# Reading a nanobody interface with a HicB-like antitoxin

The starting design is a 120-residue nanobody set against a HicB-like antitoxin domain-containing protein from Stomatobaculum.

Target sequence: MSRYAYPTIFTPEAEGGYSVHFPDLQSCYTCGDTLTDAIYMAEDVLAFTLFGFEQENTTPPVPSEHLTAPAGSFVNWILGNTIWYRKREECRKRKEAKENAQKS

Starting binder sequence: QVQLQESGGGLVQPGGSLRLSCAASGFTIRYHDMYWVRQAPEKGLEWVSTIYGYGGNTYYKDSVKGRFTVSRDNAKNTLYLQMNSLKPEDAAQYYCATSKYDGSRWRDYRGQGTQVTVSS

Predicted starting complex, target first:
């Protein structure tokens, strides 16, 4: 499984832009200067977070299907795909193995 | 099994420096926010510093900003706190901490701590 969807709370900021957090995932938050940037960053931080769960073989929390945002905020459902973090980790492991083999 | 093991505490004079280490096992620190907290005698736990897993940004309590530096070595799975210009009010038991989902709930973890003593 490489694709996940989680509900996300977007909060417009007085100085412009948005703060973003995932109520089901502690430490899964980011921001963006525009709505488009905030969505892009939300997808990335979600992918990073869920890749961490995959690497540790831990089932992540079940997404909240009925999340209600506080006044002034709104809910977006964000799709995270761990494929690019997985490919980057595979590349890092191959480079490390090649370096270790050259040392022996 | 998640374990955190702090080391590097000791006795220093005011203005001195120490580097604390936190060796982690049972999880990969790269994917977790890591915290330093401290507790002086007869006081509660006080947040000192955070390094985020995502993006690696660092944050500090105002009273230590500019003197303390949190960092990590992901290859060694170890968190550090470089403490410079130490003051008597920095004397405390220092703990590293994190929060991790165990498959059913979010749990807080911290180590046994390491003592920092500052005396003239």
């Amino acid at each position: 499984m490489s694709r996940y969807a989680y509900p996300t709370i977007f909060t417009p900021e007085a100085e412009g832009g948005y703060s973003v957090h995932f109520p089901d995932l502690q430490s899964c938050y980011t921001c963006g200067d525009t709505l488009t940037d905030a969505i892009y960053m939300a997808e990335d931080v979600l992918a990073f977070t869920l890749f961490g769960f995959e690497q540790e073989n831990t089932t992540p929390p079940v997404p909240s299907e009925h999340l209600t945002a506080p006044a002034g905020s709104f809910v977006n459902w964000i799709l995270g795909n761990t494929i690019w973090y997985r490919k980057r980790e595979e590349c890092r492991k191959r480079k490390e193995a090649k370096e270790n083999a050259q040392k022996s | 099994q998640v374990q955190l093991q702090e080391s590097g505490g000791g006795l220093v004079q005011p203005g001195g420096s120490l580097r604390l280490s936190c060796a982690a096992s049972g999880f990969t620190i790269r994917y977790h926010d890591m915290y330093w907290v401290r507790q002086a005698p007869e006081k509660g736990l006080e947040w000192v510093s955070t390094i985020y897993g995502y993006g690696g940004n660092t944050y500090y309590k105002d009273s230590v900003k500019g003197r303390f530096t949190v960092s990590r070595d992901n290859a060694k799975n170890t968190l550090y706190l470089q403490m410079n210009s130490l003051k008597p009010e920095d004397a405390a038991q220092y703990y590293c901490a994190t929060s991790k989902y165990d498959g059913s709930r979010w749990r807080d973890y911290r180590g046994q701590g390491t003592q920092v003593t500052v005396s003239s």

Numbering runs sequentially along each chain and follows no antibody scheme. All structures and binding outcomes here come from computation, not experiment.

The binder's CDR1 lies along the target's helical stretch from F48 to E56 and also reaches S27. CDR2 meets target Y29 and a helical patch of M41, D44, V45 and F48. CDR3 covers target F53 and the loop residues L25, Q26, P60 and P61. Each design is made from, and compared with, the best one so far, called the template.

## The aromatic contacts of the three loops

Binder D33 hydrogen-bonds to target S27, G55 has no steady partner, and Y101 rests on target F53, P60 and P61. Is a design with D33→S, G55→H and Y101→W predicted to bind more strongly?

No, it appears to bind more weakly. S33 loses the hydrogen bond, H55 meets target R88, and W101 adds target T58 and a hydrogen bond to the T59 backbone. The binder shifts, taking its Y31 off target F48 and G52. That may outweigh the new contacts, though no single change can be blamed.

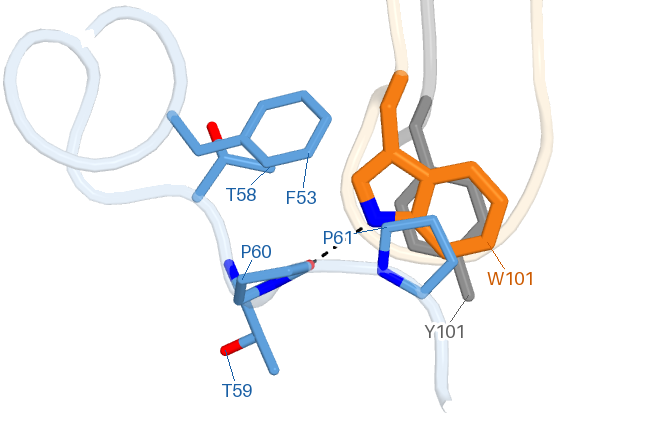
Y101→W beside target F53, T58, T59, P60 and P61, with the old side chain gray, the new one orange and target residues blue. These views use one predicted model apiece and draw its polar contacts as dashes; some don't hold up in repeat predictions, and the text doesn't count them.

Binder Y54 lies against target M41, D44, V45 and F48 and hydrogen-bonds to D44. Is Y54→L a gain or a loss for binding?

A large loss is predicted, and the binder cannot be placed reliably. Leucine is hydrophobic, but its branched shape may be a poor substitute for a flat ring.

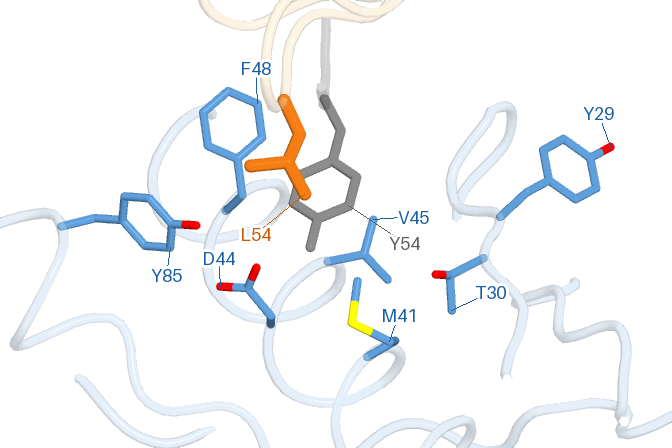
Y54→L with target M41, D44, V45 and F48.

Binder Y35 grazes target S27, Y52 leans on target Y29, and Y101 covers target F53, P60 and P61. Do Y35→H, Y52→I and Y101→I together cost any binding?

Yes, much of the predicted binding is lost. No dependable pose emerges. Replacing three tyrosines probably removes too much broad packing surface, but their shares cannot be separated.

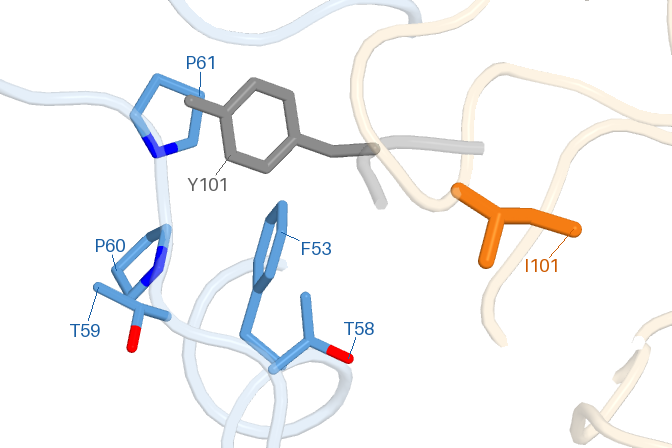
Y101→I, overlaid on the template's pose, with target F53, P60 and P61.

Binder Y31 sits on target F48, F51, G52 and Q55, while S99 hydrogen-bonds to target Q26. With Y31→V and S99→G, does binding go down?

Yes, it drops sharply in the prediction, leaving the binder's placement uncertain. Valine may be too short to span the helix face, and glycine has no hydroxyl to offer Q26. Either could matter.

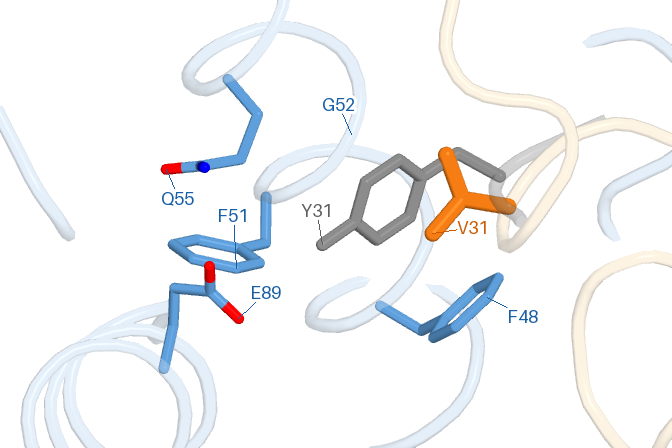
Y31→V, overlaid on the template's pose, with target F48, F51, G52 and Q55.

Y54→N puts a small amide in place of the binder ring covering target M41, D44, V45 and F48. Is this design predicted to bind more strongly?

No, it appears weaker. N54 still touches V45 and F48 but loses M41 and D44, so reduced coverage is a likely cause. The contacts do not explain why asparagine fares better than leucine.

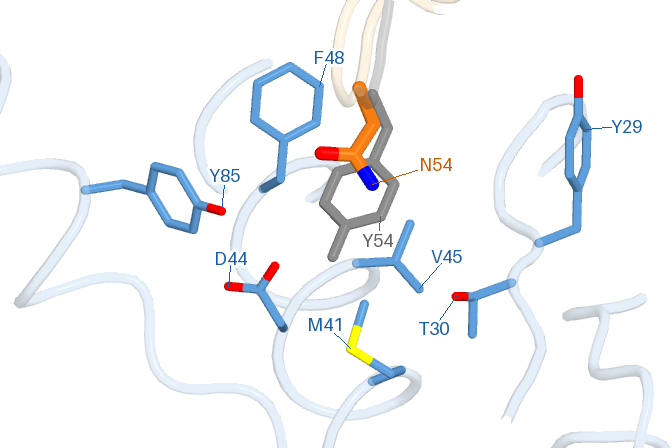
Y54→N with target M41, D44, V45 and F48.

Y54→F removes the hydroxyl from the same binder tyrosine, which hydrogen-bonds to target D44. Is that a gain or a loss?

Seemingly neither: predicted binding is about the same, and the template keeps Y54. F54 covers the same patch without the hydrogen bond, suggesting that the ring supplies most of this position's value.

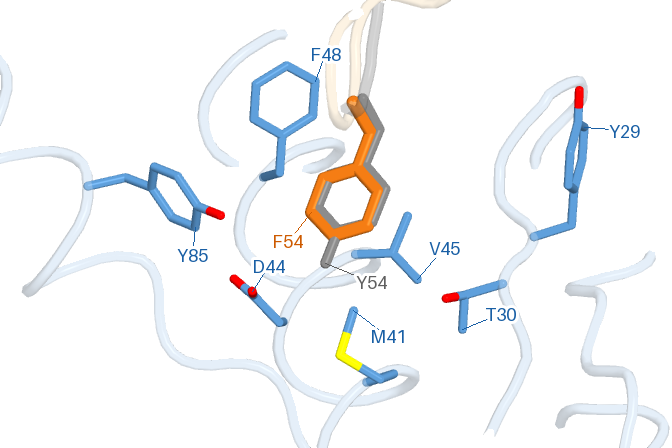
Y54→F with target M41, D44, V45 and F48.

Binder Y31 rests against target F48, F51, G52 and Q55. Does Y31→F cost anything in binding?

No, it gains predicted binding and becomes the template. F31 touches the same residues, so contacts alone do not explain the gain. Possibly this largely nonpolar face suits a ring with no hydroxyl to strip of water.

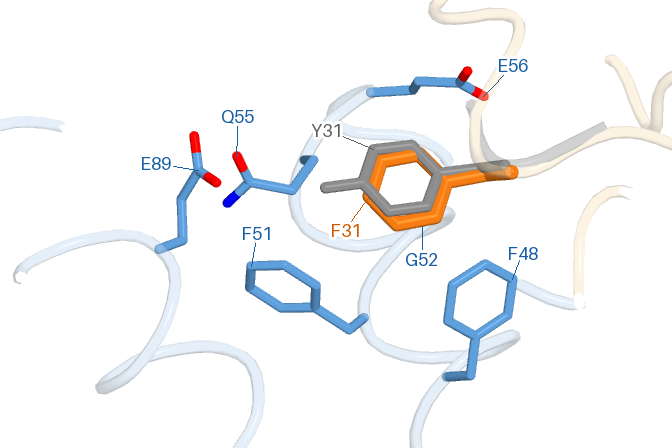
Y31→F with target F48, F51, G52 and Q55.

Binder F31 now occupies that face, S99 only brushes target Q26, and W106 lies on target L25, Q26, F53 and P61. If F31→I, S99→K and W106→L are introduced, does binding fall?

Yes, it is expected to fall steeply. The model finds no convincing arrangement. Two aromatic surfaces vanish while a long, charged side chain replaces a small one, and any of these could contribute.

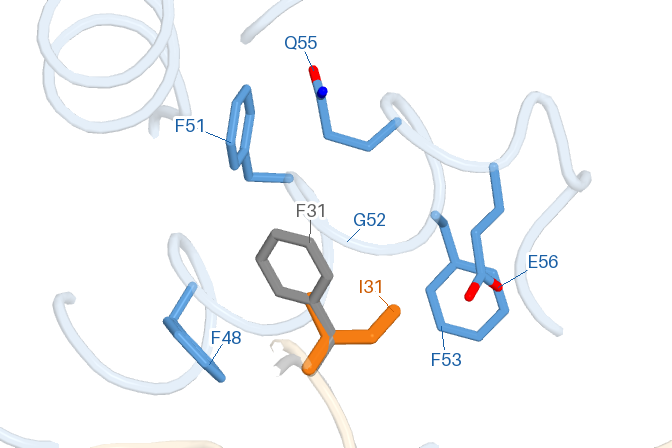
F31→I with target F48, F51, G52 and Q55.

## The rim and the region around target Y29

Binder G103, in CDR3, lightly touches target T58 and T59. Is G103→Q predicted to strengthen binding?

No, it appears to weaken it. Q103 instead skims target M41 and D44. Binder D33 loses a hydrogen bond to target Y29, Y52 leaves that same residue, and W106 leaves target F53. Glutamine may alter how the loop sits, disturbing contacts elsewhere.

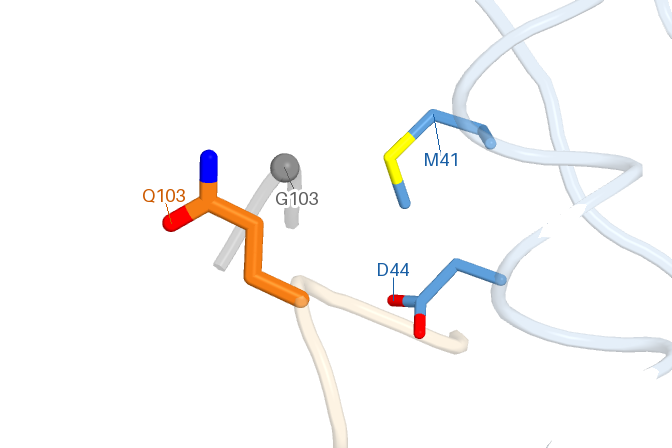
G103→Q near target M41 and D44, with the template overlaid on the new pose.

In the template, binder R30 forms a salt bridge with target E89, and Y52 rests on target Y29. Are R30→M and Y52→E together a gain or a loss?

They are a predicted gain, and both pass into the template. M30 settles against target F48, while E52 keeps contact with Y29 and adds a hydrogen bond to it. The nonpolar packing, the new bond or both may more than repay the lost salt bridge.

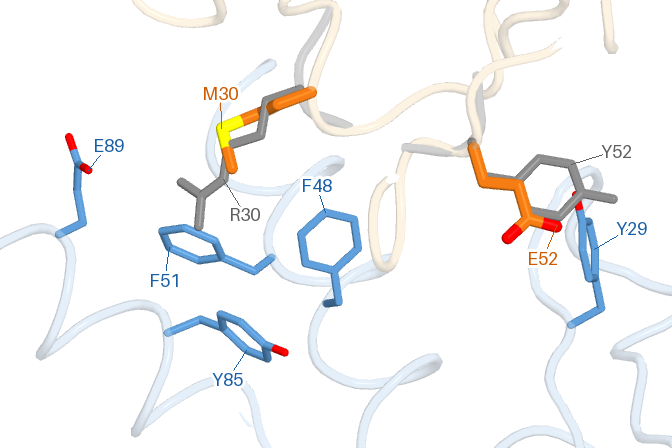
R30→M and Y52→E with target Y29, F48, F51, Y85 and E89.

Binder T28 makes a backbone hydrogen bond to target E56, D33 hydrogen-bonds to target S27 and Y29, and G103 grazes target T58 and T59. Do T28→I, D33→N and G103→R cost any binding?

No, modelled binding improves, and all three are carried forward. I28 keeps the backbone bond and adds packing against target Q55 and E56. N33 retains both partners, R103 finds no steady one, and binder K100 gains a hydrogen bond to target T58. Added packing and less negative charge near an acidic surface are plausible reasons, though neither is isolated.

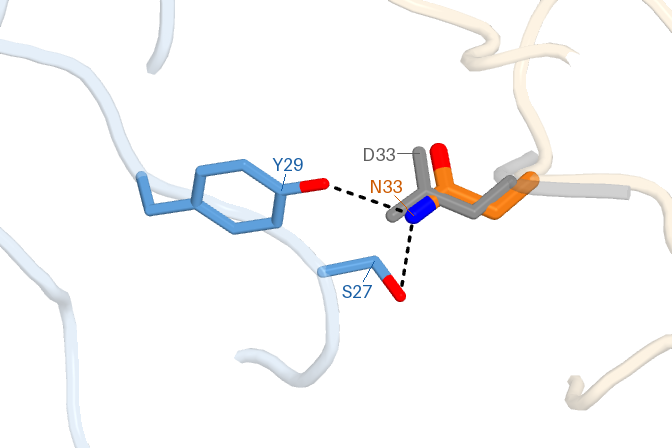
D33→N with target S27 and Y29.

## CDR1 and the helix from target F48 to E56

Binder F31 covers target F48, F51, G52 and Q55, N33 bonds to target S27 and Y29, and K100 pairs with target E56 and bonds to T58. With F31→Y, N33→L and K100→R, does binding go down?

Yes, the computed drop is large. In a shifted pose, Y31 leaves F48 and G52 and hydrogen-bonds to target E89, while L33 moves onto target C28, V45 and F48. R100 keeps the salt bridge but not the T58 bond, and binder I28 loses its hold on the helix. The new side chains may favor partners that draw CDR1 out of place.

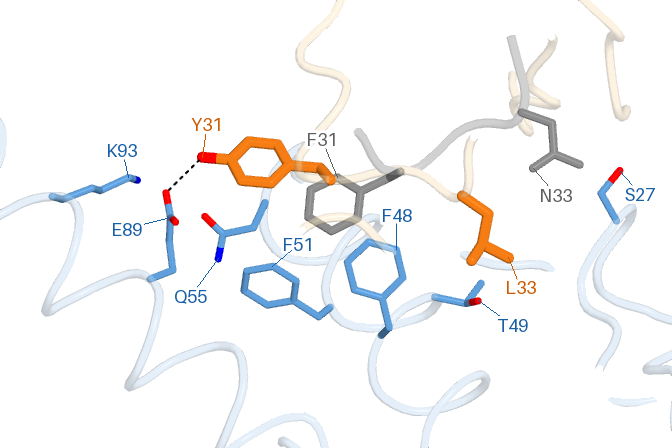
F31→Y and N33→L with target S27, F48, F51, Q55 and E89.

F31→E puts a carboxylate where the binder's ring meets target F48, F51, G52 and Q55. Is this design predicted to bind more strongly?

No, it appears far weaker, with no trustworthy pose. Burying a charge against two phenylalanines is probably costly, and the ring's packing is gone as well.

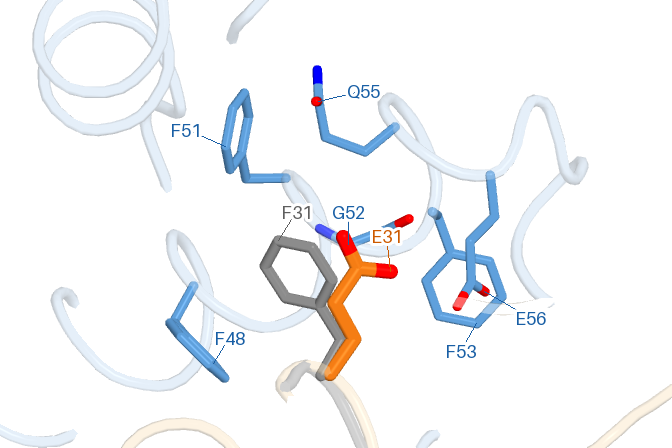
F31→E, overlaid on the template's pose, with target F48, F51, G52 and Q55.

Binder I28 touches target Q55 and E56, H32 both rests on and hydrogen-bonds to E56, and N33 bonds to target S27 and Y29. Do I28→Y, H32→N and N33→M amount to a gain or a loss?

The prediction is a loss. Y28 preserves its position's contacts, but N32 keeps only the hydrogen bond, and M33 touches S27 and Y29 without bonding to them. Binder K100 also lets go of target T58. The thinner polar network may be responsible.

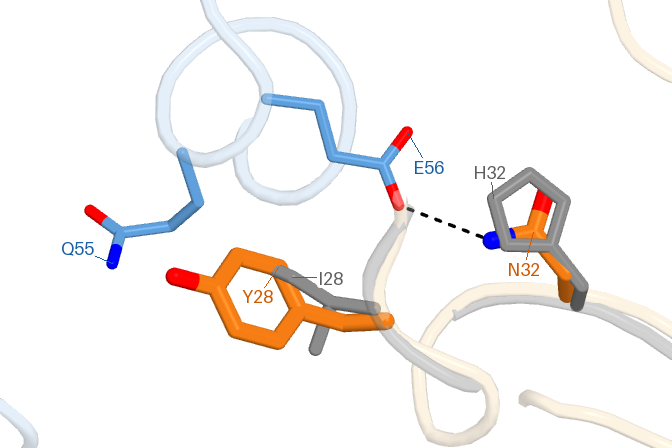
I28→Y and H32→N with target Q55 and E56.

## Target S27, Y29 and the neighboring patches

Binder E52 bonds to target Y29, Y54 covers target M41, D44, V45 and F48, and Y101 lies on target F53, T59, P60 and P61. Do E52→N, Y54→R and Y101→T cost any binding?

Yes, the predicted cost is heavy, and no pose can be assigned with confidence. Losing rings from two largely nonpolar patches is a likely cause, although N52 may also contribute.

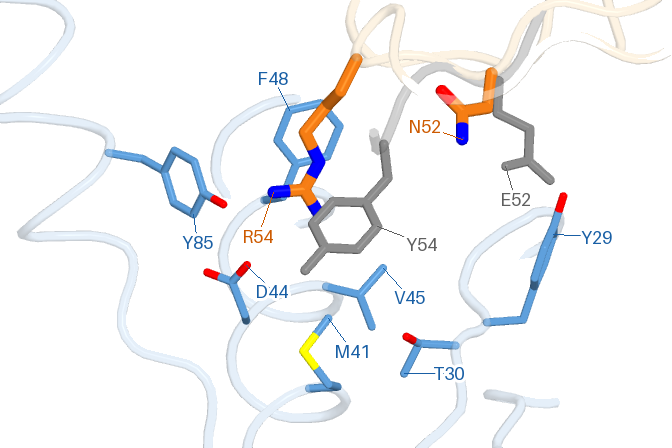
Y54→R and E52→N, overlaid on the template's pose, with target Y29, M41, D44, V45 and F48.

Binder I28 lies against target Q55 and E56, and E52 hydrogen-bonds to target Y29. If I28→Y and E52→Y are introduced, does binding decline?

Yes, modelled binding declines greatly. The binder shifts, and neither new tyrosine holds a steady contact. Binder N33 loses its bond to Y29, and Y54 loses target M41 and its bond to D44. Each tyrosine makes contacts in an earlier design, so the trouble may lie in the combination or its surroundings.

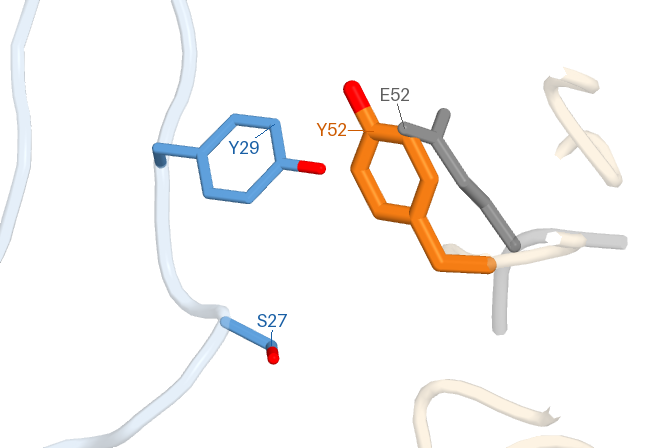
E52→Y with target S27 and Y29.

Binder Y35 makes only glancing contact with target S27. Is the Y35→L design predicted to bind more strongly?

No, it appears comparable, and the template keeps Y35. L35 has no steady target contact, but there is probably little to lose here.

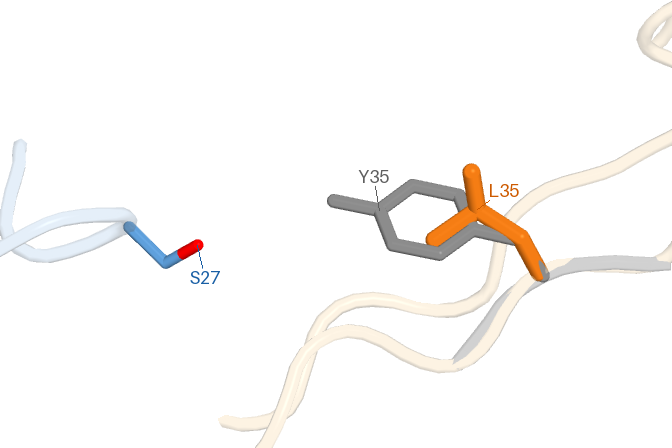
Y35→L with target S27.

## The whole interface

The best design overall carries T28→I, R30→M, Y31→F, D33→N, Y52→E and G103→R. It is predicted to bind far better than the start, and its interface is modelled with confidence.

Its sequence: QVQLQESGGGLVQPGGSLRLSCAASGFIIMFHNMYWVRQAPEKGLEWVSTIEGYGGNTYYKDSVKGRFTVSRDNAKNTLYLQMNSLKPEDAAQYYCATSKYDRSRWRDYRGQGTQVTVSS

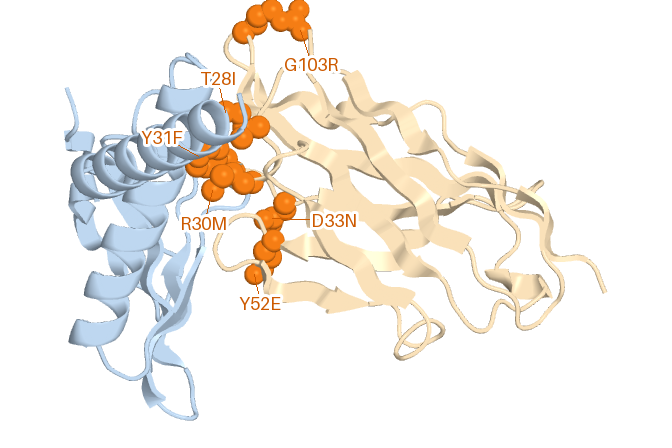
The whole final complex, with the target pale blue, the binder pale orange and side chains that differ from the start as orange spheres.

The predictions favor aromatic rings on the target's nonpolar patches. The clearest cases are phenylalanine at binder position 31, against target F48, F51 and G52, and tyrosine or phenylalanine at 54, against target M41, V45 and F48. Binder Y101 and W106 cover the surface around target P61, though they are varied only alongside other changes.

Around these rings, the predictions favor polar partners: binder N33 for target S27 and Y29, binder E52 for Y29, binder S99 for target Q26, and binder H32 and K100 for target E56. Nonpolar I28 and M30 in the binder also belong to favorable combinations, while position 35 tolerates leucine.

They disfavor a charge such as glutamate at binder position 31, leucine or asparagine at 54, glutamine at 103, and combinations that give up the hydrogen bonds at 33. They also argue against accepting new contacts that come with a shift away from the established ones.